The binder covered a patch of strands and flanking loops on an SH3 domain-containing protein from Streptomyces, a surface where aromatic and aliphatic side chains lie among polar and charged ones. It was a 74-residue minibinder that met this patch with its first and third helices. All structures and binding verdicts here were predicted by computation, not measured.

Target sequence: MNRVVRLFTAGAALALAAAVQMAPTATAAETAACGVSAPDRDTRSYGQYFTQDVYLRNGPGWECDIIGQATTANNVDYHCTTGGFTYLRTASTKYGWVYNGYLVNGGTNVQC

Starting binder: SLSKEELDRRLVERMRRRLNEFRRNPAAIGGSTARGRRAARAAARRGLTSDDEDALVDALDDEIEEVNAELKSQ

The predicted pose of the binder on its target:
């Protein structure tokens, strides 16, 4: 069970994004609020990358807290964009917002 | 005194330098977690994969609280 916590957490995070966070958080993310997640609206699976090493943030803005980090070796699944940042998930099951200028193809064009 | 964008750039560059030391000598990195130390030992043996780099980056998670404190002090 503990070895699966990371995978279970990723599953729980997906459920939270679908059930709890989509209704209030996705709309609020367009106001540059911090402490938000966003729905997976980009239907592509993994296959995207960062163009440099990055911090992941808890909201779509430079003022939002850093909650993790990722490297150019990470495979990335873009979810949606707002405020010049893309919400995304890495293959290692990290979630966060990243500035579009650090993303392959400039992030996603799918709006949150 | 620094904008948050400029501070982010400086902090990312510091993180990148730490990661590059990792990449050059993955066996020397003890890390703050057993996962990071295991990844460093495996990488020294065969070279880094994407999963290995994620584990090494996770070994830097303790620095995130310090980074955020620095952001808030600006």
């Amino acid at each position: 069970m503990n070895r699966v916590v990371r995978l279970f957490t990723a599953g729980a995070a997906l459920a939270l994004a679908a059930a709890v966070q989509m209704a209030p958080t996705a709309t609020a993310a367009e106001t540059a609020a911090c402490g938000v997640s966003a729905p997976d609206r980009d239907t592509r699976s993994y296959g995207q990358y960062f163009t440099q090493d990055v911090y992941l943030r808890n909201g779509p803005g430079w003022e939002c807290d850093i909650i993790g980090q990722a490297t150019t070796a990470n495979n990335v699944d873009y979810h949606c964009t707002t405020g010049g940042f893309t919400y995304l998930r890495t293959a290692s099951t990290k979630y966060g917002w990243v500035y579009n200028g650090y993303l392959v193809n400039g992030g996603t064009n799918v709006q949150c | 005194s620094l904008s948050k964008e400029e501070l982010d750039r400086r902090l990312v560059e510091r993180m990148r330098r730490r990661l590059n030391e990792f990449r050059r000598n993955p066996a020397a990195i003890g890390g703050s977690t057993a996962r990071g130390r295991r990844a460093a030992r495996a990488a020294a043996r065969r070279g880094l994969t994407s999963d290995d780099e994620d584990a090494l980056v996770d070994a830097l998670d303790d620095e995130i609280e310090e980074v955020n404190a620095e952001l808030k002090s600006q």

Helix 1 lay across the target's Trp62, Arg57 and Tyr55, while helix 3 followed the target from Asp65 to Thr71 and also reached Lys94. Each variant was built on and compared with the incumbent, the best design so far. Edited positions always belong to the binder.

## Variant 1: positions 15 and 67

Changing methionine 15 to tyrosine and valine 67 to lysine made the binder much less likely to bind, by the model. Met15 in helix 1 and Val67 in helix 3 had both rested against target Tyr55, with Met15 also touching Asp53 and Gln69. The variant could not be placed reliably. Bringing a hydroxyl or a charge beside that ring may have been costly, but the edits were not separated.

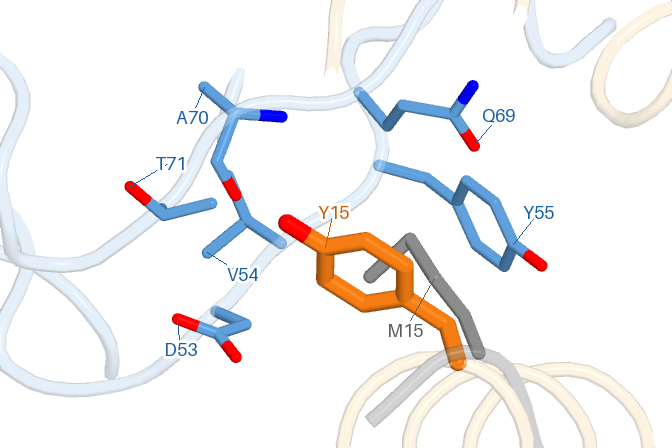
Methionine 15 to tyrosine, laid onto the earlier pose near target Asp53, Tyr55 and Gln69, with the old side chain gray, the new one orange and target residues blue. Throughout, dashed lines are the polar contacts of just the one model drawn; the text goes by what most predictions agree on, which may be fewer bonds.

## Variant 2: position 64

With isoleucine 64 changed to leucine, the model judged binding more likely, and this became the incumbent. In helix 3, Ile64 had touched target Ile66, Gly68 and Gln69; Leu64 settled against Ile67 instead. Binder Glu53 and Asp54 lost hydrogen bonds to target Thr71 and Asn74. Leucine branches farther from the backbone and favors helices more than isoleucine does, which may have outweighed those losses.

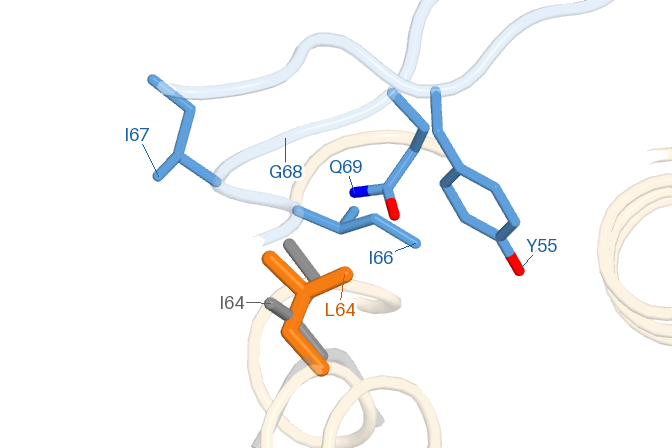
Isoleucine 64 to leucine, with target Ile66, Ile67, Gly68 and Gln69.

## Variant 3: positions 4 and 15

Lysine 4 to glutamate and methionine 15 to phenylalanine together raised the predicted likelihood of binding, and both were kept. Phe15 retained the contacts with target Asp53 and Tyr55, gave up Val54, and reached Gln69, Ala70 and Thr71. Glu4 still leaned on target Trp62, though close to the like charge of Glu63. The ring's broader coverage is the more plausible source of the gain, but neither edit was tested alone.

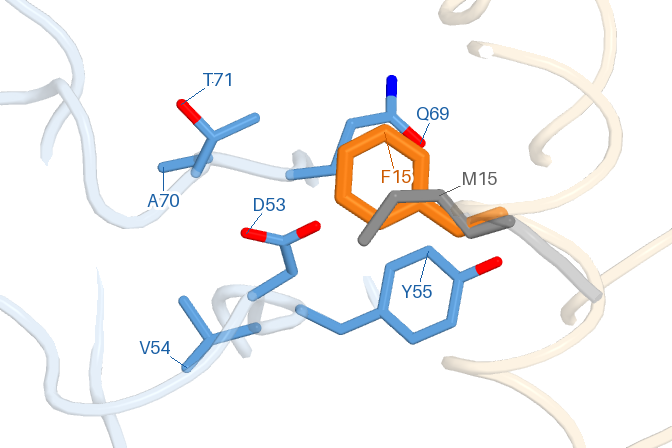
Methionine 15 to phenylalanine, with target Asp53, Tyr55, Gln69, Ala70 and Thr71.

## Variant 4: positions 4, 12 and 64

Glutamate 4 to aspartate, valine 12 to asparagine and leucine 64 to phenylalanine left the design far less likely to bind in the model. Asp4 stayed on target Trp62. Asn12 traded valine's packing against target Asp53 and Tyr55 for a hydrogen bond to the Tyr55 backbone. Phe64 lost target Ile67 and only grazed Tyr55 and Gln69, and the salt bridge from binder Arg16 to target Asp53 disappeared. Poorer packing in both helices could explain the drop.

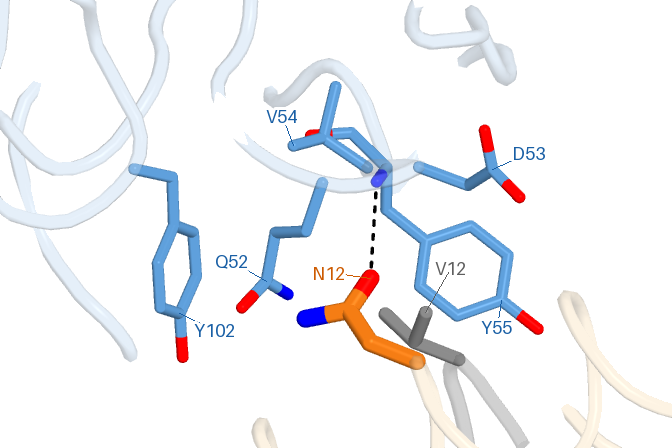
Valine 12 to asparagine, with target Asp53, Val54 and Tyr55.

## Variant 5: positions 12 and 64

Predicted binding became much less likely with valine 12 to isoleucine and leucine 64 to valine. Ile12 kept valine's contacts and added target Tyr102. Val64 held target Ile67 but exchanged Tyr55 for Ile66, and binder Phe15 lost target Ala70. Crowding at 12 or a short, beta-branched residue at 64 may have been responsible, although the contacts hardly account for so large a fall.

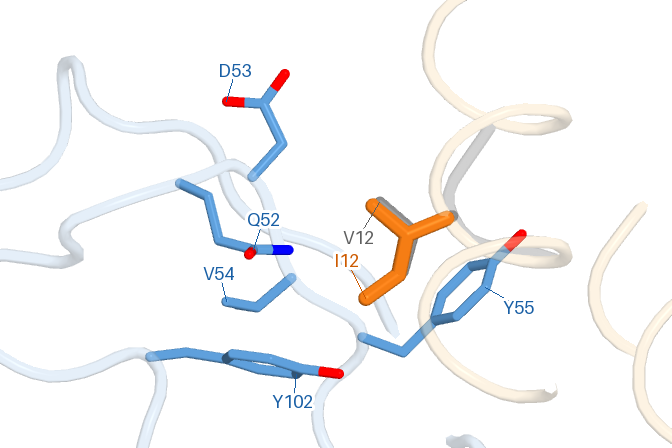
Valine 12 to isoleucine, with target Asp53, Val54, Tyr55 and Tyr102.

## Variant 6: position 57

The single edit of valine 57 to glutamine was less likely to bind, by the model. Gln57, in helix 3, preserved the backbone hydrogen bond to target Gln69 and added hydrogen bonds to Asn74 and Lys94, but lost valine's packing against Gln69. Surface hydrogen bonds compete with water, and these apparently did not repay the lost nonpolar contact.

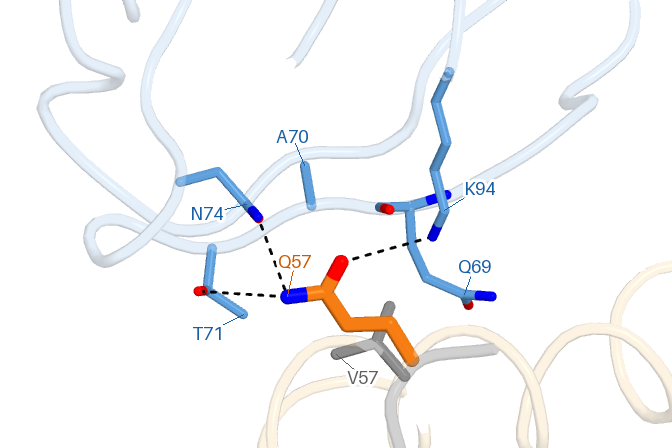
Valine 57 to glutamine, with target Gln69, Asn74 and Lys94.

## Variant 7: positions 60 and 72

Leucine 60 to glutamine, paired with lysine 72 to asparagine, sharply lowered the modelled chance of binding. No trustworthy complex emerged. Lys72 had formed a salt bridge with target Asp65, which neutral asparagine cannot do. Leu60 had only brushed target Gln69, but might have supported the binder's own fold, so either edit could have been the cause.

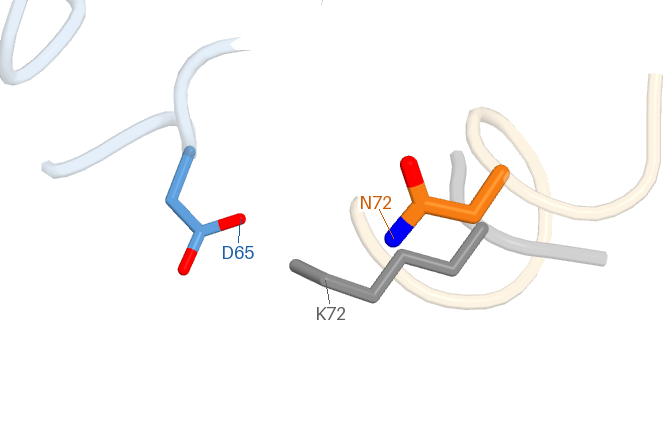
Lysine 72 to asparagine, with target Asp65.

## Variant 8: position 11

Leucine 11 to tyrosine left the predicted likelihood of binding about the same, so leucine stayed. Both residues lay against target Tyr55 and made a backbone hydrogen bond with it. Binder Leu64 shifted from target Ile67 to Ile66 and Gly68, while Leu71 lost Ile66. This helix 1 site seemed to have room for a ring without profiting from it.

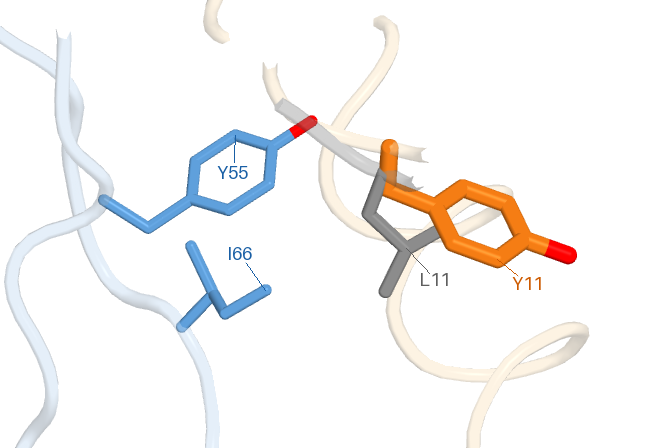
Leucine 11 to tyrosine, with target Tyr55 and Ile66.

## Variant 9: positions 9, 30 and 50

Arginine 9 to glutamine, glycine 30 to asparagine and serine 50 to lysine gave a new incumbent, more likely to bind by the model. Arg9 had made no lasting contact, whereas Gln9 hydrogen-bonded to target Gln52 and Tyr102 and lay against the latter. An amide, being both donor and acceptor, suits such partners. Loop position 30 and helix 3 position 50 remained off the interface, though they may have contributed through the fold or overall charge.

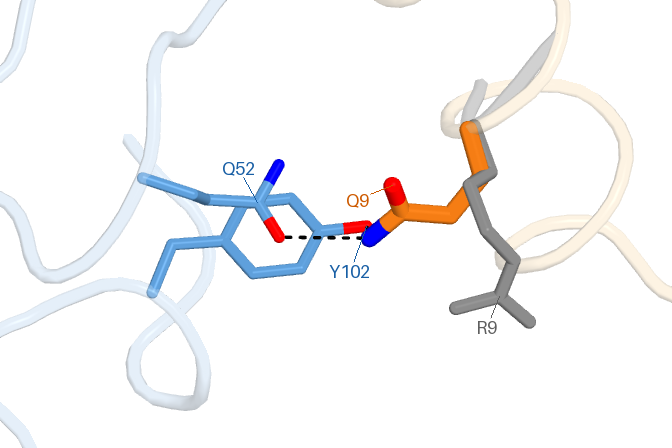
Arginine 9 to glutamine, with target Gln52 and Tyr102.

## Variant 10: positions 4 and 9

The model found binding about equally likely after glutamate 4 to glutamine and glutamine 9 to asparagine, and neither was adopted. Gln4 remained against target Trp62. The shorter Asn9 kept the hydrogen bond to target Gln52 but no longer reached Tyr102, suggesting that this contact was dispensable, unless the edit at 4 compensated.

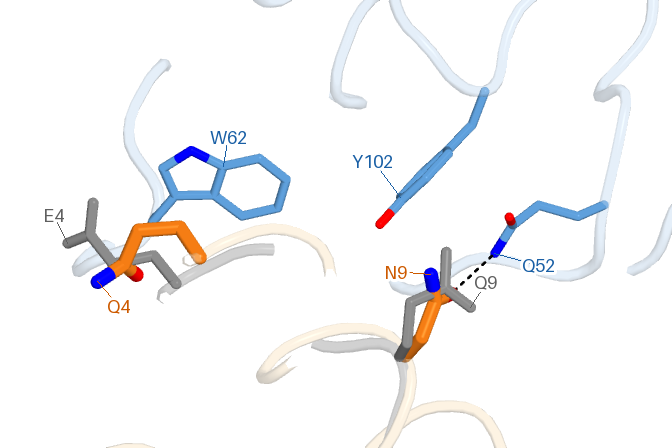
Glutamine 9 to asparagine and glutamate 4 to glutamine, with target Gln52, Trp62 and Tyr102.

## Variant 11: positions 64 and 68

Leucine 64 to serine with asparagine 68 to leucine made binding far less likely in the prediction. The binder's position became uncertain. Leu64 had nestled against target Tyr55 and Ile67, and Asn68 had hydrogen-bonded to the backbone of target Ile66. Serine offers little nonpolar surface and leucine's side chain cannot hydrogen-bond, so neighboring turns of helix 3 probably lost their hold together.

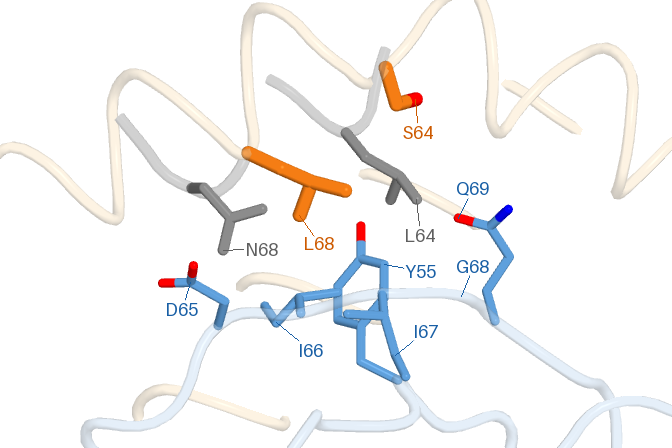
Leucine 64 to serine and asparagine 68 to leucine, laid onto the earlier pose near target Tyr55, Ile66 and Ile67.

## Variant 12: positions 4 and 46

A variant carrying glutamate 4 to proline and arginine 46 to glycine was more likely to bind, according to the model, and replaced the incumbent. Pro4 touched target Trp62 as glutamate had, loop position 46 stayed clear of the target, and binder Leu64 lost target Tyr55. These contacts do not explain the gain. Proline often sits well near the start of a helix and against aromatic rings, while glycine might have eased the loop.

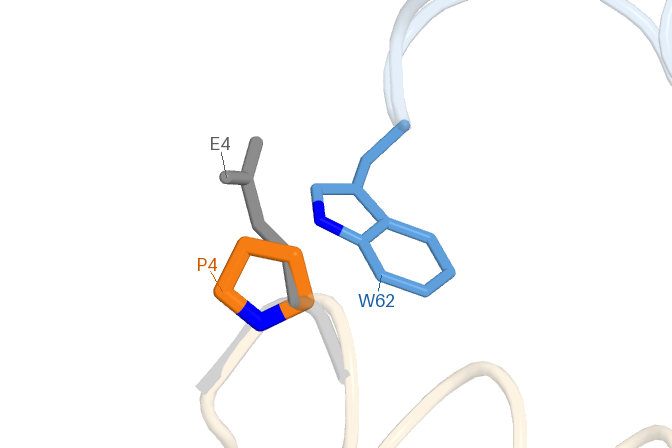
Glutamate 4 to proline, with target Trp62.

## Variant 13: position 64

Changing leucine 64 to arginine made no real difference to the modelled likelihood of binding, and leucine was retained. Arg64 still lay against target Ile67 and added a hydrogen bond to its backbone, while binder Asp54 gained one to target Ser92. Arginine's flexible aliphatic stem probably stood in for leucine.

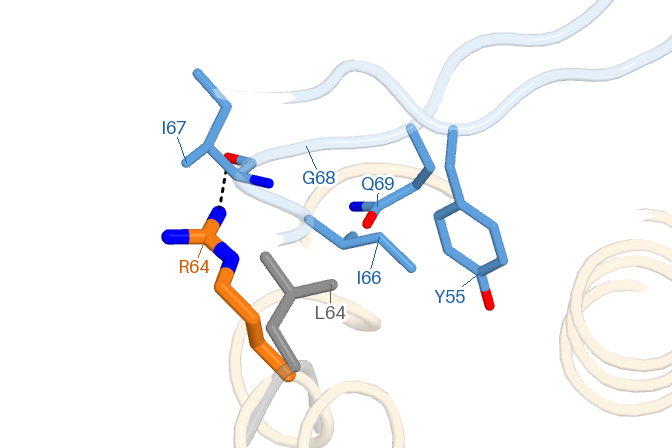
Leucine 64 to arginine, with target Ile66, Ile67 and Gly68.

## Variant 14: position 53

Glutamate 53 to lysine was about as likely to bind as the incumbent, by the model, and was not kept. Binder Glu53, in helix 3, had hydrogen-bonded to target Thr71, whereas Lys53 found no consistent partner. Tolerance of a full charge reversal suggests that this bond contributed little.

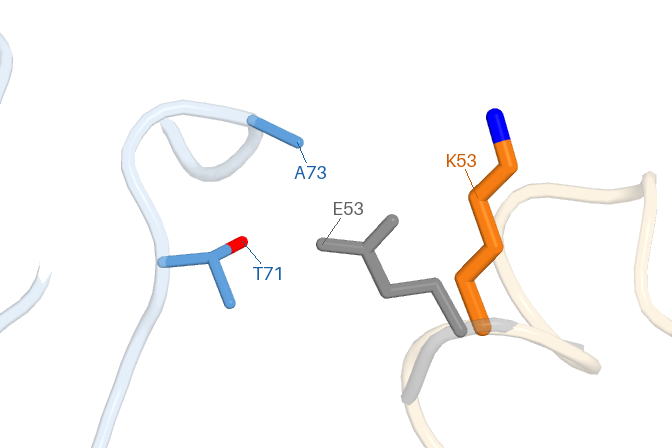
Glutamate 53 to lysine, with target Thr71 and Ala73.

## Variant 15: positions 15, 53 and 71

After phenylalanine 15 to histidine, glutamate 53 to threonine and leucine 71 to glutamate, the predicted chance of binding was essentially unchanged, so the incumbent stood. His15 lost target Ala70 but kept packing against Asp53, Tyr55 and Gln69, adding hydrogen bonds to Asp53 and Gln69. Thr53 touched target Thr71 without the hydrogen bond, and Glu71 exchanged contact with target Ile66 for a salt bridge to Arg57. Polar gains may have balanced the lost packing.

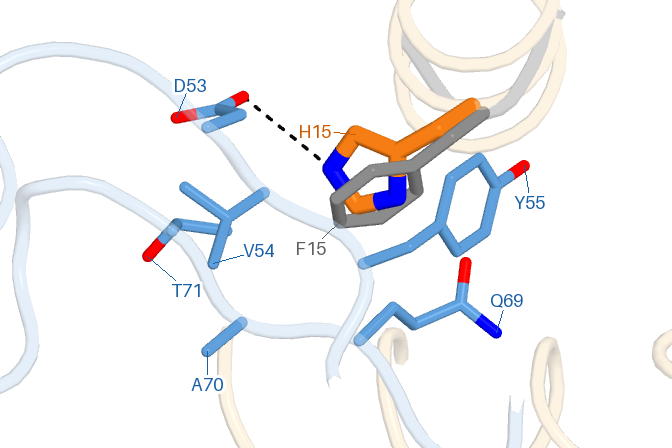
Phenylalanine 15 to histidine, with target Asp53, Tyr55, Gln69 and Ala70.

## Variant 16: position 64

Leucine 64 to tyrosine, on its own, was much less likely to bind by the model. Tyr64 kept target Ile67 and added Ile66, and binder Phe15 and Asp54 gained contacts with target Thr71 and Asn74. The added contacts give no reason for the fall. Since flexible arginine was tolerated, a broad, rigid ring may have fitted poorly here, as phenylalanine in variant 4 also hinted.

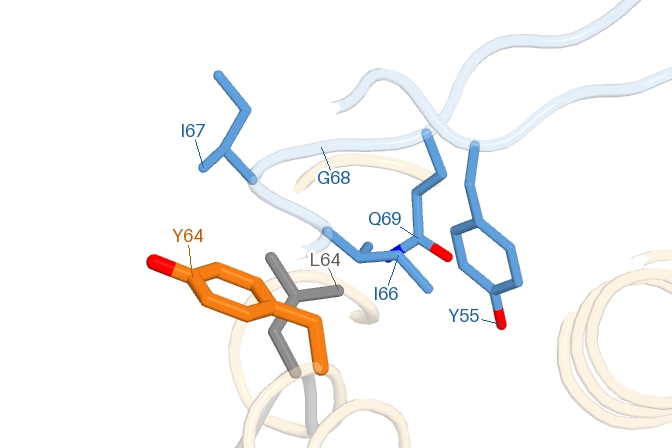
Leucine 64 to tyrosine, with target Ile66, Ile67 and Gly68.

## The resulting design

Variant 12 was the best overall, with a confidently predicted interface, and by the model it was far more likely to bind than the starting design. It carried Pro4, Gln9, Phe15, Asn30, Gly46, Lys50 and Leu64.

Final binder: SLSPEELDQRLVERFRRRLNEFRRNPAAINGSTARGRRAARAAARGGLTKDDEDALVDALDDELEEVNAELKSQ

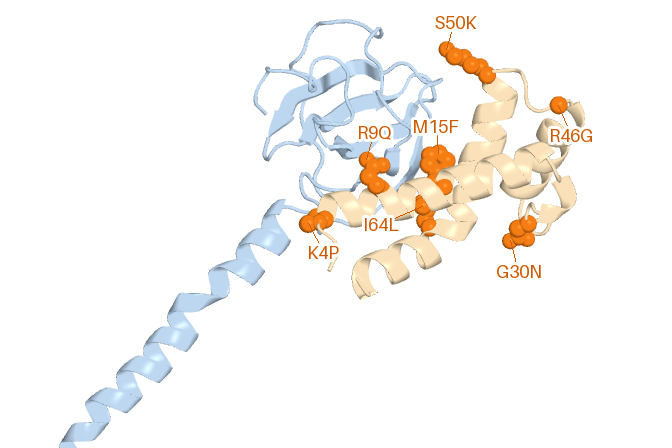
The whole final complex, with the target pale blue, the binder pale orange and side chains that differ from the start as orange spheres.

## What the target wants

The predictions favor a largely nonpolar cluster around target Tyr55, supplied by binder Leu11, Val12, Phe15 and Val67, with tyrosine also acceptable at 11. Along helix 3, they favor a compact valine at 57 against target Gln69, and leucine at 64 against target Ile67, where arginine serves about as well.

The favored polar frame pairs binder Asp8, Arg16, Asp58 and Lys72 with target Arg57, Asp53, Lys94 and Asp65, respectively, and binder Asn68 with the target's Ile66 backbone, although none was tested alone. An amide at 9 suits target Gln52, and proline at 4 suits target Trp62. Binder position 53 appears permissive, and histidine at 15 with glutamate at 71 was tolerated in combination.

The clearest things to avoid are tyrosine at 64 and glutamine at 57, both disfavored despite adding contacts. Other suspects, seen only alongside further edits, are phenylalanine, valine or serine at 64, asparagine or isoleucine at 12, tyrosine at 15, lysine at 67, and the loss of Leu60, Asn68 or Lys72.